Student: Which surface does the binder cover? The target is an OmpA-like domain-containing protein from Neoroseomonas lacus: MAPAQMGRVDVIGHIDGAEVQRGLSIVGEQRARAVAEWLIAAGISRGLVRLCPVNVRDMLVPTPPGVAEPWNRWTEVVRQ

The starting nanobody, numbered sequentially along its chain, is: EVQLVESGGGLVQTGDSLRLSCAASGSLSNFDEMAWFRQAPGKQRELVARVSNGGSTNYADFAKVRFTISRDTAKQTVYLQMSSLRPEDTAVYYCAVQLDDVNYWGQGTQVTVSS

Co-folded model of the target and the binder:
Amino acid sequence: MAPAQMGRVDVIGHIDGAEVQRGLSIVGEQRARAVAEWLIAAGISRGLVRLCPVNVRDMLVPTPPGVAEPWNRWTEVVRQ
Amino acid sequence: EVQLVESGGGLVQTGDSLRLSCAASGSLSNFDEMAWFRQAPGKQRELVARVSNGGSTNYADFAKVRFTISRDTAKQTVYLQMSSLRPEDTAVYYCAVQLDDVNYWGQGTQVTVSS
Repeated sequence: MAPAQMGRVDVIGHIDGAEVQRGLSIVGEQRARAVAEWLIAAGISRGLVRLCPVNVRDMLVPTPPGVAEPWNRWTEVVRQ
Repeated sequence: EVQLVESGGGLVQTGDSLRLSCAASGSLSNFDEMAWFRQAPGKQRELVARVSNGGSTNYADFAKVRFTISRDTAKQTVYLQMSSLRPEDTAVYYCAVQLDDVNYWGQGTQVTVSS
């Protein structure tokens, strides 16, 4: 119930191929930051939440380079 | 608020068929795309199949021969017909829908294929 048993939480933004092609890693970072703030508001200590570098490789839906795909815009939350 | 309810999962034997269903509610508009994803223990979630509002489908390579996605727009329901099931198809299967570039996910239904 309480998240006191959680260790560090890594928050990783994912961007799609169009965002990669346009150099828009900042959008992935902004998505991840919004999720991180939500986690903190939900009770996770700010010191346990880490914003990781944006992932530009792992796609849920394979696409050619440069292709916009909303399925590939997401934020990964990993408990350590 | 979009809500997704999956059904049809269960324990089956190698070679069996299963039909997964997912009813979506909470939107007056047709969804832009409906899809099935799966996640096996210790693996990343992966696309199984997707179907657009216009009826175009796209399948992962492992699914192209054995699985069929379809949608019933009047019921806002998406189906996954799975045949010739193998132990490697064991996973939690997730229904997902996309509307205006926003993704909504179901809670998942377990499919277990025994030898």

Tutor: It covers a patch around the target's Trp71 and Pro70, with hydrophobic Leu60 and Val61 and charged Glu69 and Arg73 nearby. All structures and binding effects here are computed, and only experiments could confirm them.

Student: Would Ala35Lys with Asp101Ala be expected to bind less well than the starting design?

Tutor: Yes, less well. The binder's Ala35, in CDR1, rests against the target's Trp71, while Asp101, in CDR3, touches Pro70 and forms a salt bridge with Arg73. The variant has no reliable pose. Lysine may crowd the tryptophan, but the substitutions are not separated.

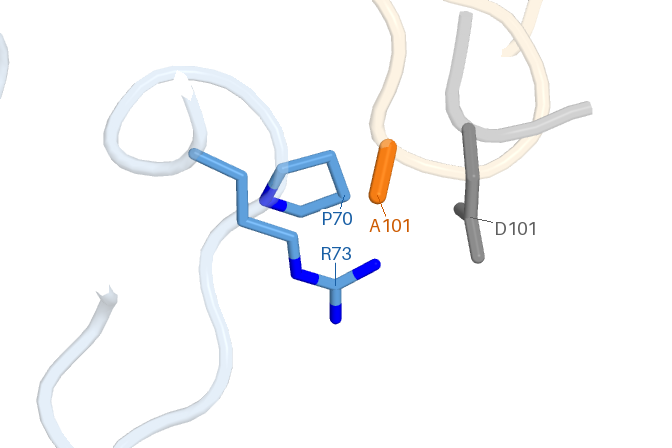
Asp101Ala on the parent's pose near Pro70 and Arg73, with the old side chain gray, the new one orange and target residues blue. Throughout, dashed lines are the polar contacts of just the one model drawn; the discussion ignores those that don't recur across predictions.

Student: Is Asp101Gly predicted to strengthen or weaken binding?

Tutor: Neither; it stays about the same, and the parent sequence is kept. Glycine gives up the salt bridge to the target's Arg73 and only grazes Pro70, so that charge pair seems dispensable.

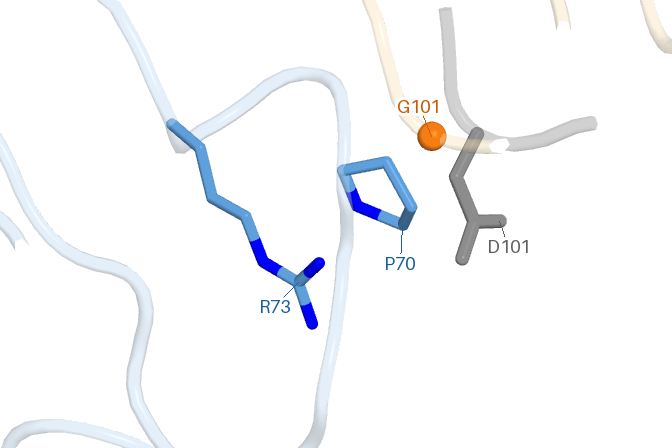
Asp101Gly beside the target's Pro70 and Arg73.

Student: Can Glu33Gly out-bind the parent sequence in the predictions?

Tutor: No, it falls short. Glu33, in CDR1, hydrogen-bonds to the target's Trp71, though it lies near the like-charged Glu69. Glycine leaves the placement uncertain, perhaps because losing the tryptophan contact outweighs any relief from repulsion.

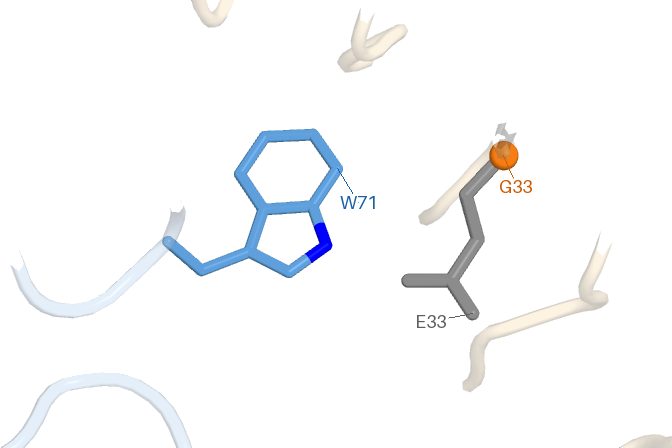
Glu33Gly on the parent's pose, near the target's Trp71.

Student: Would Gln98Phe with Asp101Tyr be expected to bind less well than the parent sequence?

Tutor: Yes, less well. Gln98, in CDR3, lies against the target's Pro70 and Trp71, and Asp101 also meets Pro70. No dependable pose emerges with the aromatic rings, which may be too bulky there.

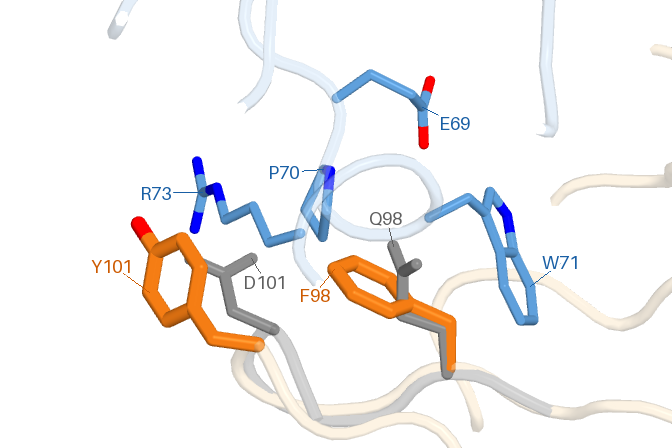
Gln98Phe and Asp101Tyr on the parent's pose, near the target's Glu69, Pro70, Trp71 and Arg73.

Student: Is Glu33Val with Asp101Lys predicted to strengthen or weaken binding?

Tutor: To weaken it. Valine cannot make Glu33's hydrogen bond to the target's Trp71, and lysine would bring positive charge toward Arg73. Either could matter, but the new contacts are unresolved.

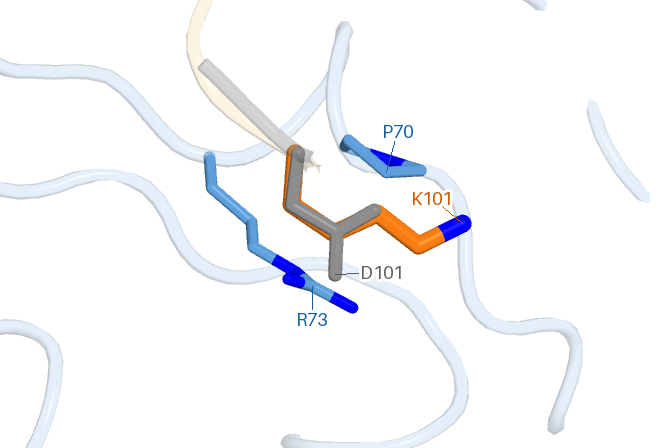
Asp101Lys on the parent's pose, near the target's Pro70 and Arg73.

Student: Can Asn103Phe out-bind the parent sequence, as modelled?

Tutor: No, it falls short. Asn103, in CDR3, hydrogen-bonds to the backbone of the target's Pro70 and leans on Trp71. With phenylalanine the pose becomes doubtful; the ring cannot make that bond and may not fit.

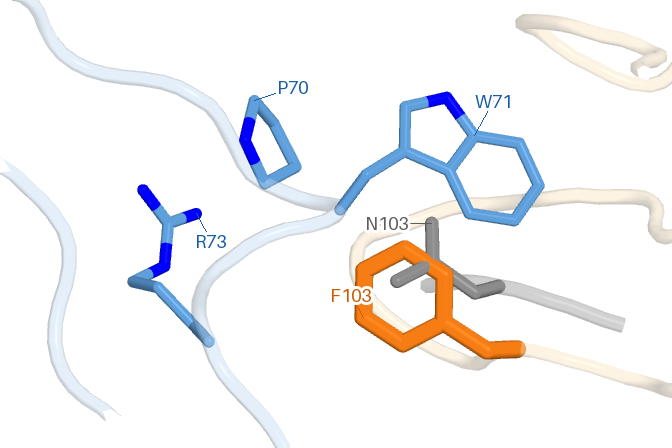
Asn103Phe beside the target's Pro70, Trp71 and Arg73.

Student: Would Asp101Ile with Asn103Asp be predicted to bind less well?

Tutor: Yes, less well, and no clear arrangement appears. Isoleucine forfeits the salt bridge to the target's Arg73, which seemed dispensable earlier. Aspartate cannot donate a hydrogen bond to Pro70's backbone and would put charge beside Trp71, making it a plausible but unproven cause.

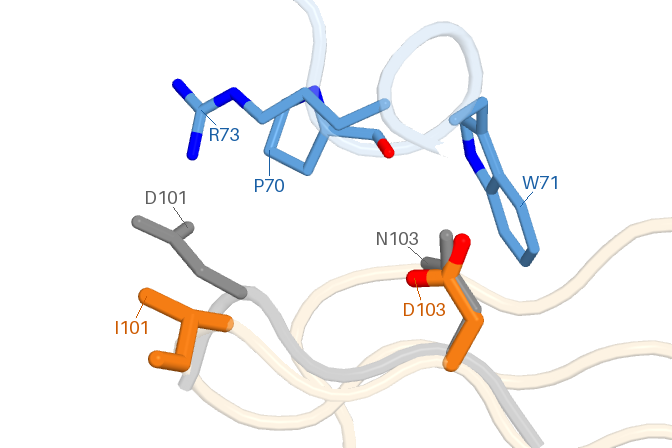
Asp101Ile and Asn103Asp on the parent's pose, near the target's Pro70, Trp71 and Arg73.

Student: Is Val97Ala predicted to strengthen or weaken binding?

Tutor: Neither, so the parent sequence stays. Both side chains at this CDR3 position only brush the target's Trp71. The binder's Glu33 is no longer close to Glu69, without evident benefit.

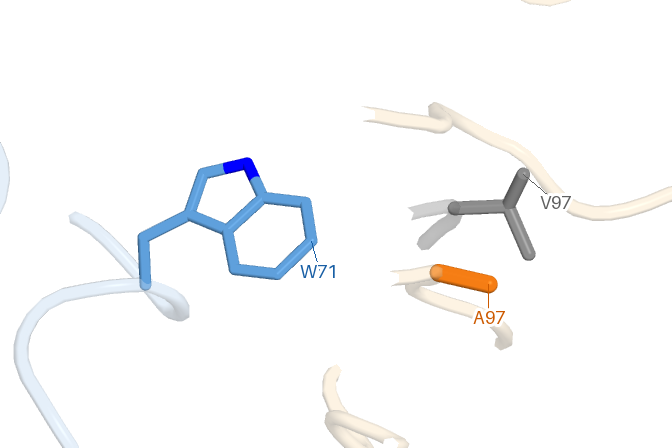
Val97Ala beside the target's Trp71.

Student: Can Ala35Trp with Gln98Val out-bind the parent sequence in the predictions?

Tutor: No, it falls short and lacks a trustworthy pose. Both original residues touch the target's Trp71. Tryptophan may overfill alanine's space, while the shorter valine may lose glutamine's reach to Pro70.

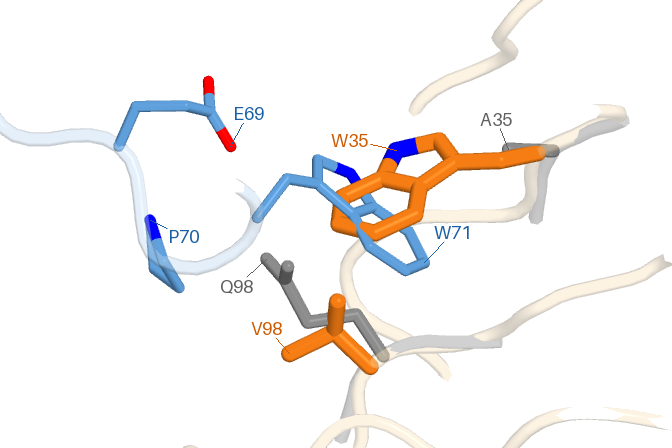
Ala35Trp and Gln98Val on the parent's pose, near the target's Glu69, Pro70 and Trp71.

Student: Would Arg50Ile with Ala96Trp be expected to bind less well?

Tutor: Yes, less well. Arg50, in CDR2, forms a salt bridge with the target's Glu69, and Ala96, in CDR3, sits against Trp71. The variant cannot be placed with confidence, which could reflect the lost charge pair, crowding, or both.

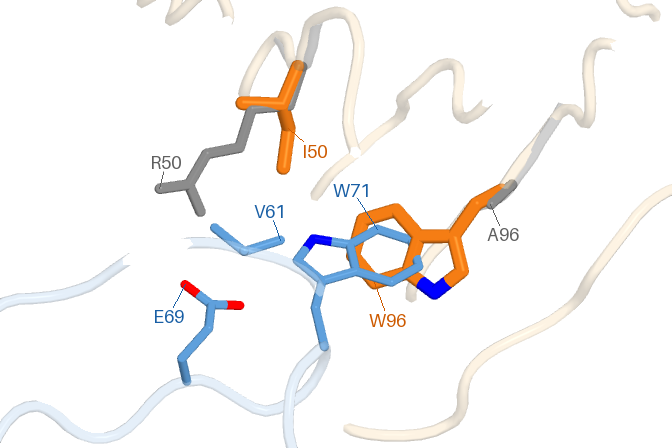
Arg50Ile and Ala96Trp on the parent's pose, near the target's Val61, Glu69 and Trp71.

Student: Is Glu33Asn with Met34Ile predicted to strengthen or weaken binding?

Tutor: To strengthen it greatly, and this design becomes the parent sequence. Asn33 rests against the target's Trp71 without glutamate's hydrogen bond or its repulsion from Glu69. Ile34, also in CDR1, skims Trp71, where methionine had no steady contact.

The pose shifts too. The binder's Arg50 reaches Trp71, Gln98 trades its packing against Pro70 for a hydrogen bond to Arg73's backbone, and Asp101 leaves its salt bridge to touch the target's Arg31. The framework's Phe37 loses Leu60. Removing the negative charge may enable this, but neither substitution can be credited alone.

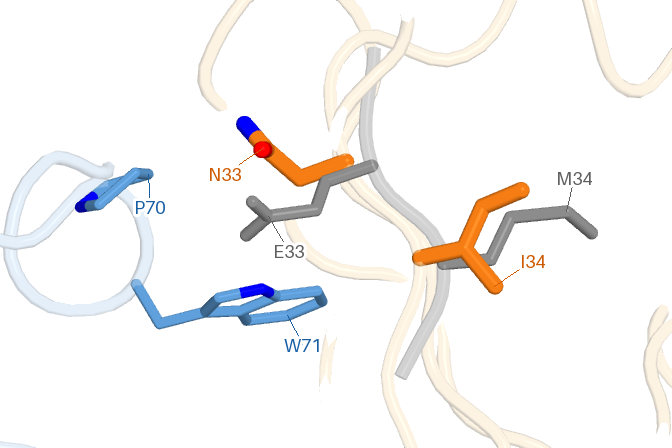
Glu33Asn and Met34Ile near the target's Pro70 and Trp71, with the old binder laid onto the new pose.

Student: Can Asn103Ile out-bind this parent sequence, as modelled?

Tutor: Yes, it can, and it is carried forward. In the shifted pose, Asn103 lies against the target's Trp71 and Trp74. Isoleucine keeps those contacts, and its compact hydrophobic side chain probably suits the rings better than an amide. The framework's Trp105 gains contact with Leu60, while Arg50 loses Trp71.

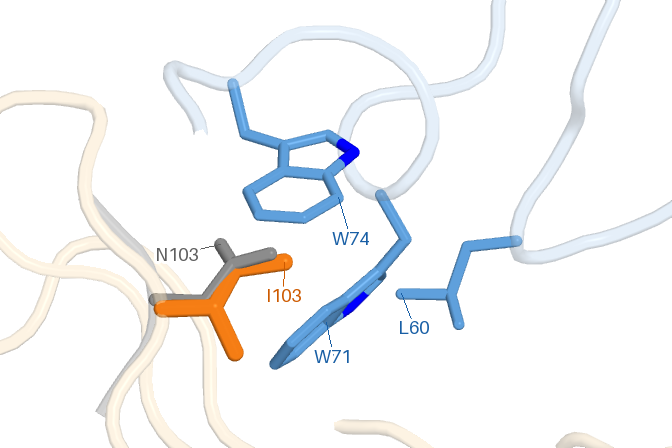
Asn103Ile beside the target's Leu60, Trp71 and Trp74.

Student: Would Asn33Lys with Asp101Gly be expected to bind less well?

Tutor: No, it is predicted to bind better and becomes the parent sequence. Lys33 touches the target's Pro70 as well as Trp71, plausibly through its long hydrocarbon stem. Gly101 loses aspartate's contact with Arg31 but keeps its backbone-to-backbone hydrogen bond with Thr75, which needs no side chain. The binder's Arg50 regains Trp71, and Gln98 loses its hydrogen bonds to the backbone of Pro70 and Arg73. Asp101Gly was neutral earlier, but in another pose, so the credit remains shared.

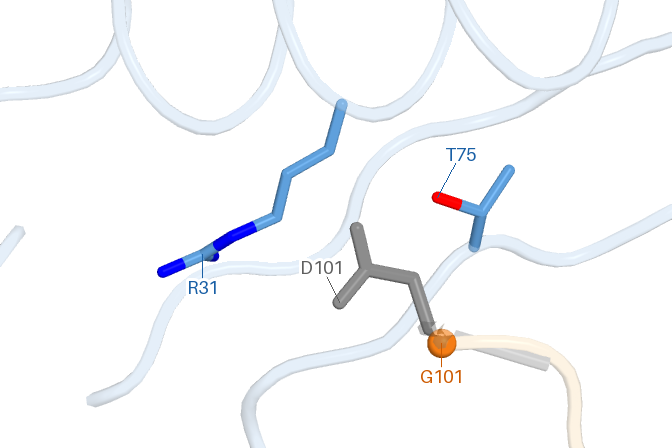
Asp101Gly beside the target's Arg31 and Thr75.

Student: Is Lys33Met with Ala35Arg predicted to strengthen or weaken binding?

Tutor: To weaken it sharply, with no settled pose. Methionine removes the charge from the residue covering the target's Pro70 and Trp71, and arginine adds bulk where alanine meets Trp71. Every design that enlarges position 35 fares worse, suggesting tight space, though each carries another substitution.

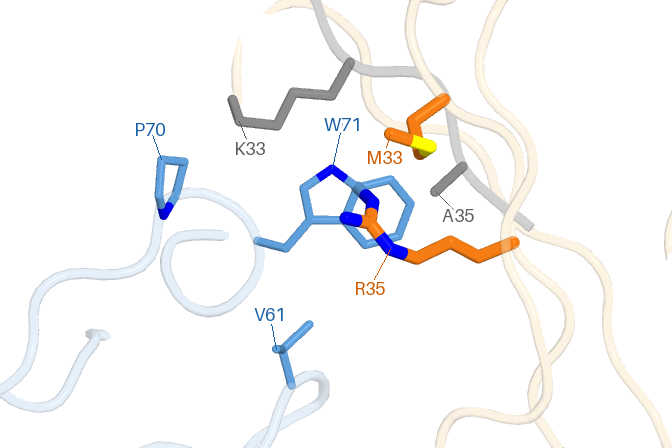
Lys33Met and Ala35Arg beside the target's Val61, Pro70 and Trp71.

Student: Can Lys33Phe out-bind the parent sequence in the predictions?

Tutor: No, it falls far short, and its position on the target is unclear. A rigid ring may not follow the target's Pro70 and Trp71 as flexible lysine does, and it lacks a polar tip.

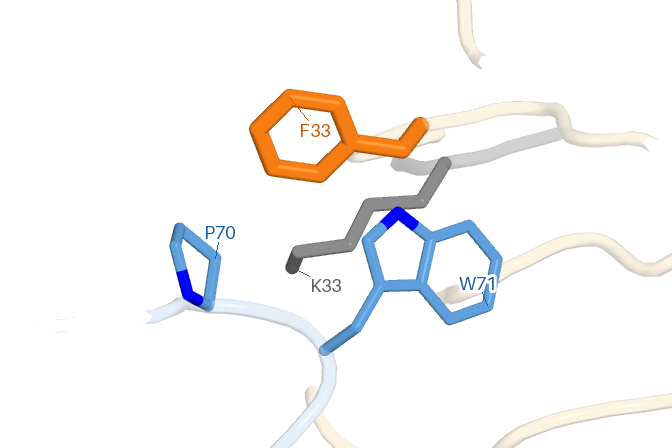
Lys33Phe beside the target's Pro70 and Trp71.

Student: Would Ile103Glu be expected to bind less well?

Tutor: Yes, much less well. No convincing pose remains. Glutamate would put a charge where isoleucine meets the target's Trp71 and Trp74, and shielding that charge from water is probably costly.

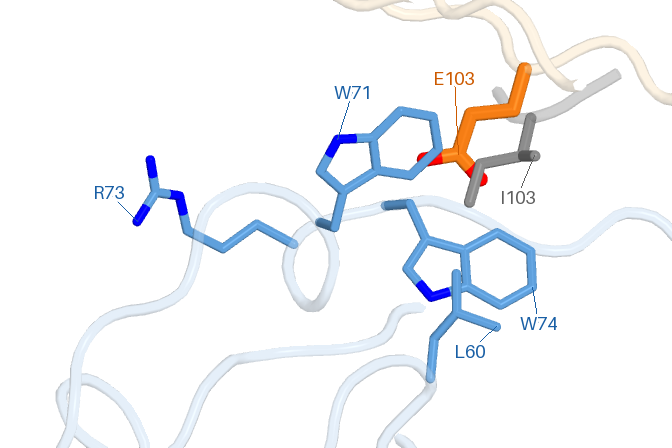
Ile103Glu on the parent's pose, near the target's Leu60, Trp71, Arg73 and Trp74.

Student: Is Ile103Tyr predicted to strengthen or weaken binding?

Tutor: To weaken it greatly, leaving the pose undetermined. Together with the earlier phenylalanine, this suggests that the space beside the target's Trp71 and Trp74 suits a branched aliphatic side chain better than an aromatic ring.

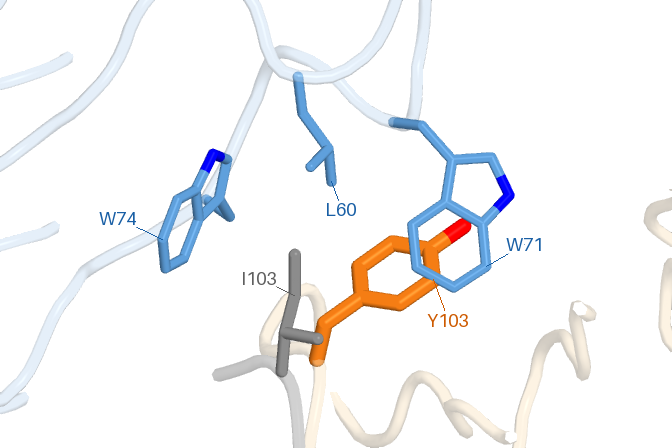
Ile103Tyr on the parent's pose, near the target's Leu60, Trp71 and Trp74.

Student: Can Lys33Arg with Ile103Pro out-bind the parent sequence, as modelled?

Tutor: No, it falls short. Arg33 keeps the target's Pro70 and Trp71 and adds a hydrogen bond to Pro70's backbone, while Gln98 gains one to Trp71's backbone. However, Pro103 touches Leu60 and Trp74 and loses Trp71. The binder's Arg50 also loses Trp71, and Phe37 and Trp105 lose Leu60. The lost packing seems to outweigh the added hydrogen bonds.

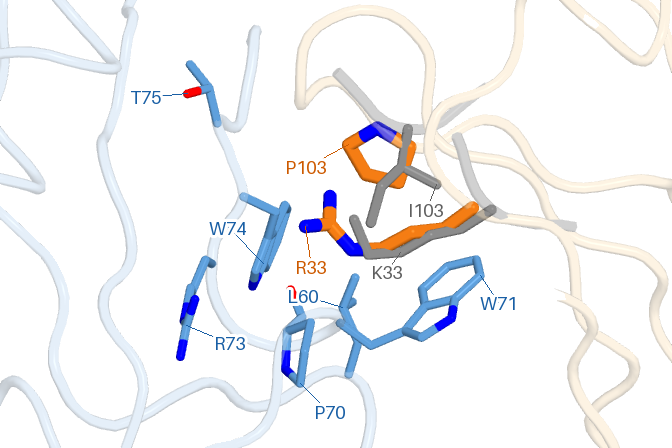
Lys33Arg and Ile103Pro beside the target's Leu60, Pro70, Trp71, Arg73, Trp74 and Thr75.

Student: Would Gly101Arg be expected to bind less well?

Tutor: Yes, far less well. The backbone hydrogen bond with the target's Thr75 survives, but the new positive charge lies close to Arg31 and Arg73, so repulsion is the likely cause.

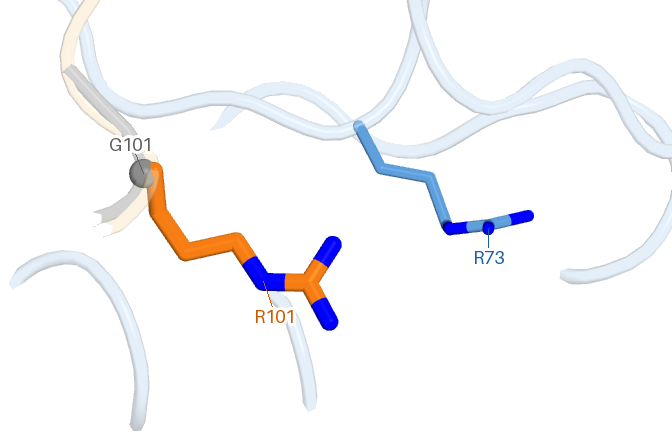
Gly101Arg beside the target's Arg73.

Student: Which design is best overall?

Tutor: The one carrying Glu33Lys, Met34Ile, Asp101Gly and Asn103Ile. It is predicted to bind far better than the start, with moderate confidence in its interface: EVQLVESGGGLVQTGDSLRLSCAASGSLSNFDKIAWFRQAPGKQRELVARVSNGGSTNYADFAKVRFTISRDTAKQTVYLQMSSLRPEDTAVYYCAVQLDGVIYWGQGTQVTVSS

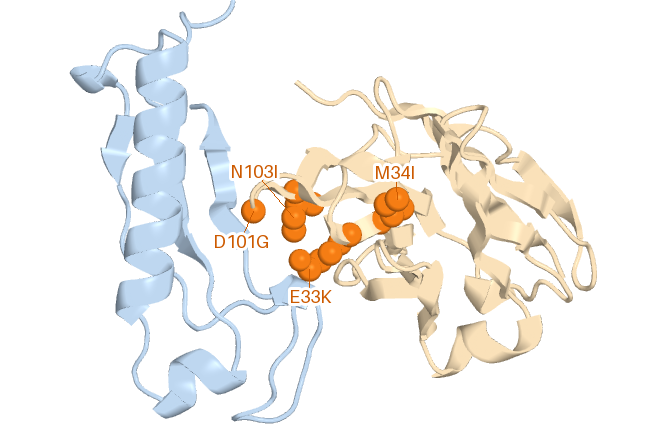
The final complex, with the target pale blue, the binder pale orange and side chains that differ from the start as orange spheres.

Student: What does this target want from a binder?

Tutor: The predictions favor enclosing the target's Trp71 with small alanines at binder positions 35 and 96, a flexible lysine at 33 that also covers Pro70, and a compact hydrophobic isoleucine at 103 that also meets Trp74. The framework's Phe37, Leu47 and Trp105 cover the Leu60 and Val61 patch, and Arg50 pairs with Glu69. Glycine suffices at 101 for backbone bonding to Thr75, while the binder's Val102 touches the target's Val35.

They disfavor glycine or phenylalanine at 33, negative charge or aromatic rings at 103, and positive charge at 101. Bulk at 35 or 96 and negative charge at 33 also look unfavorable, though that evidence comes from paired substitutions.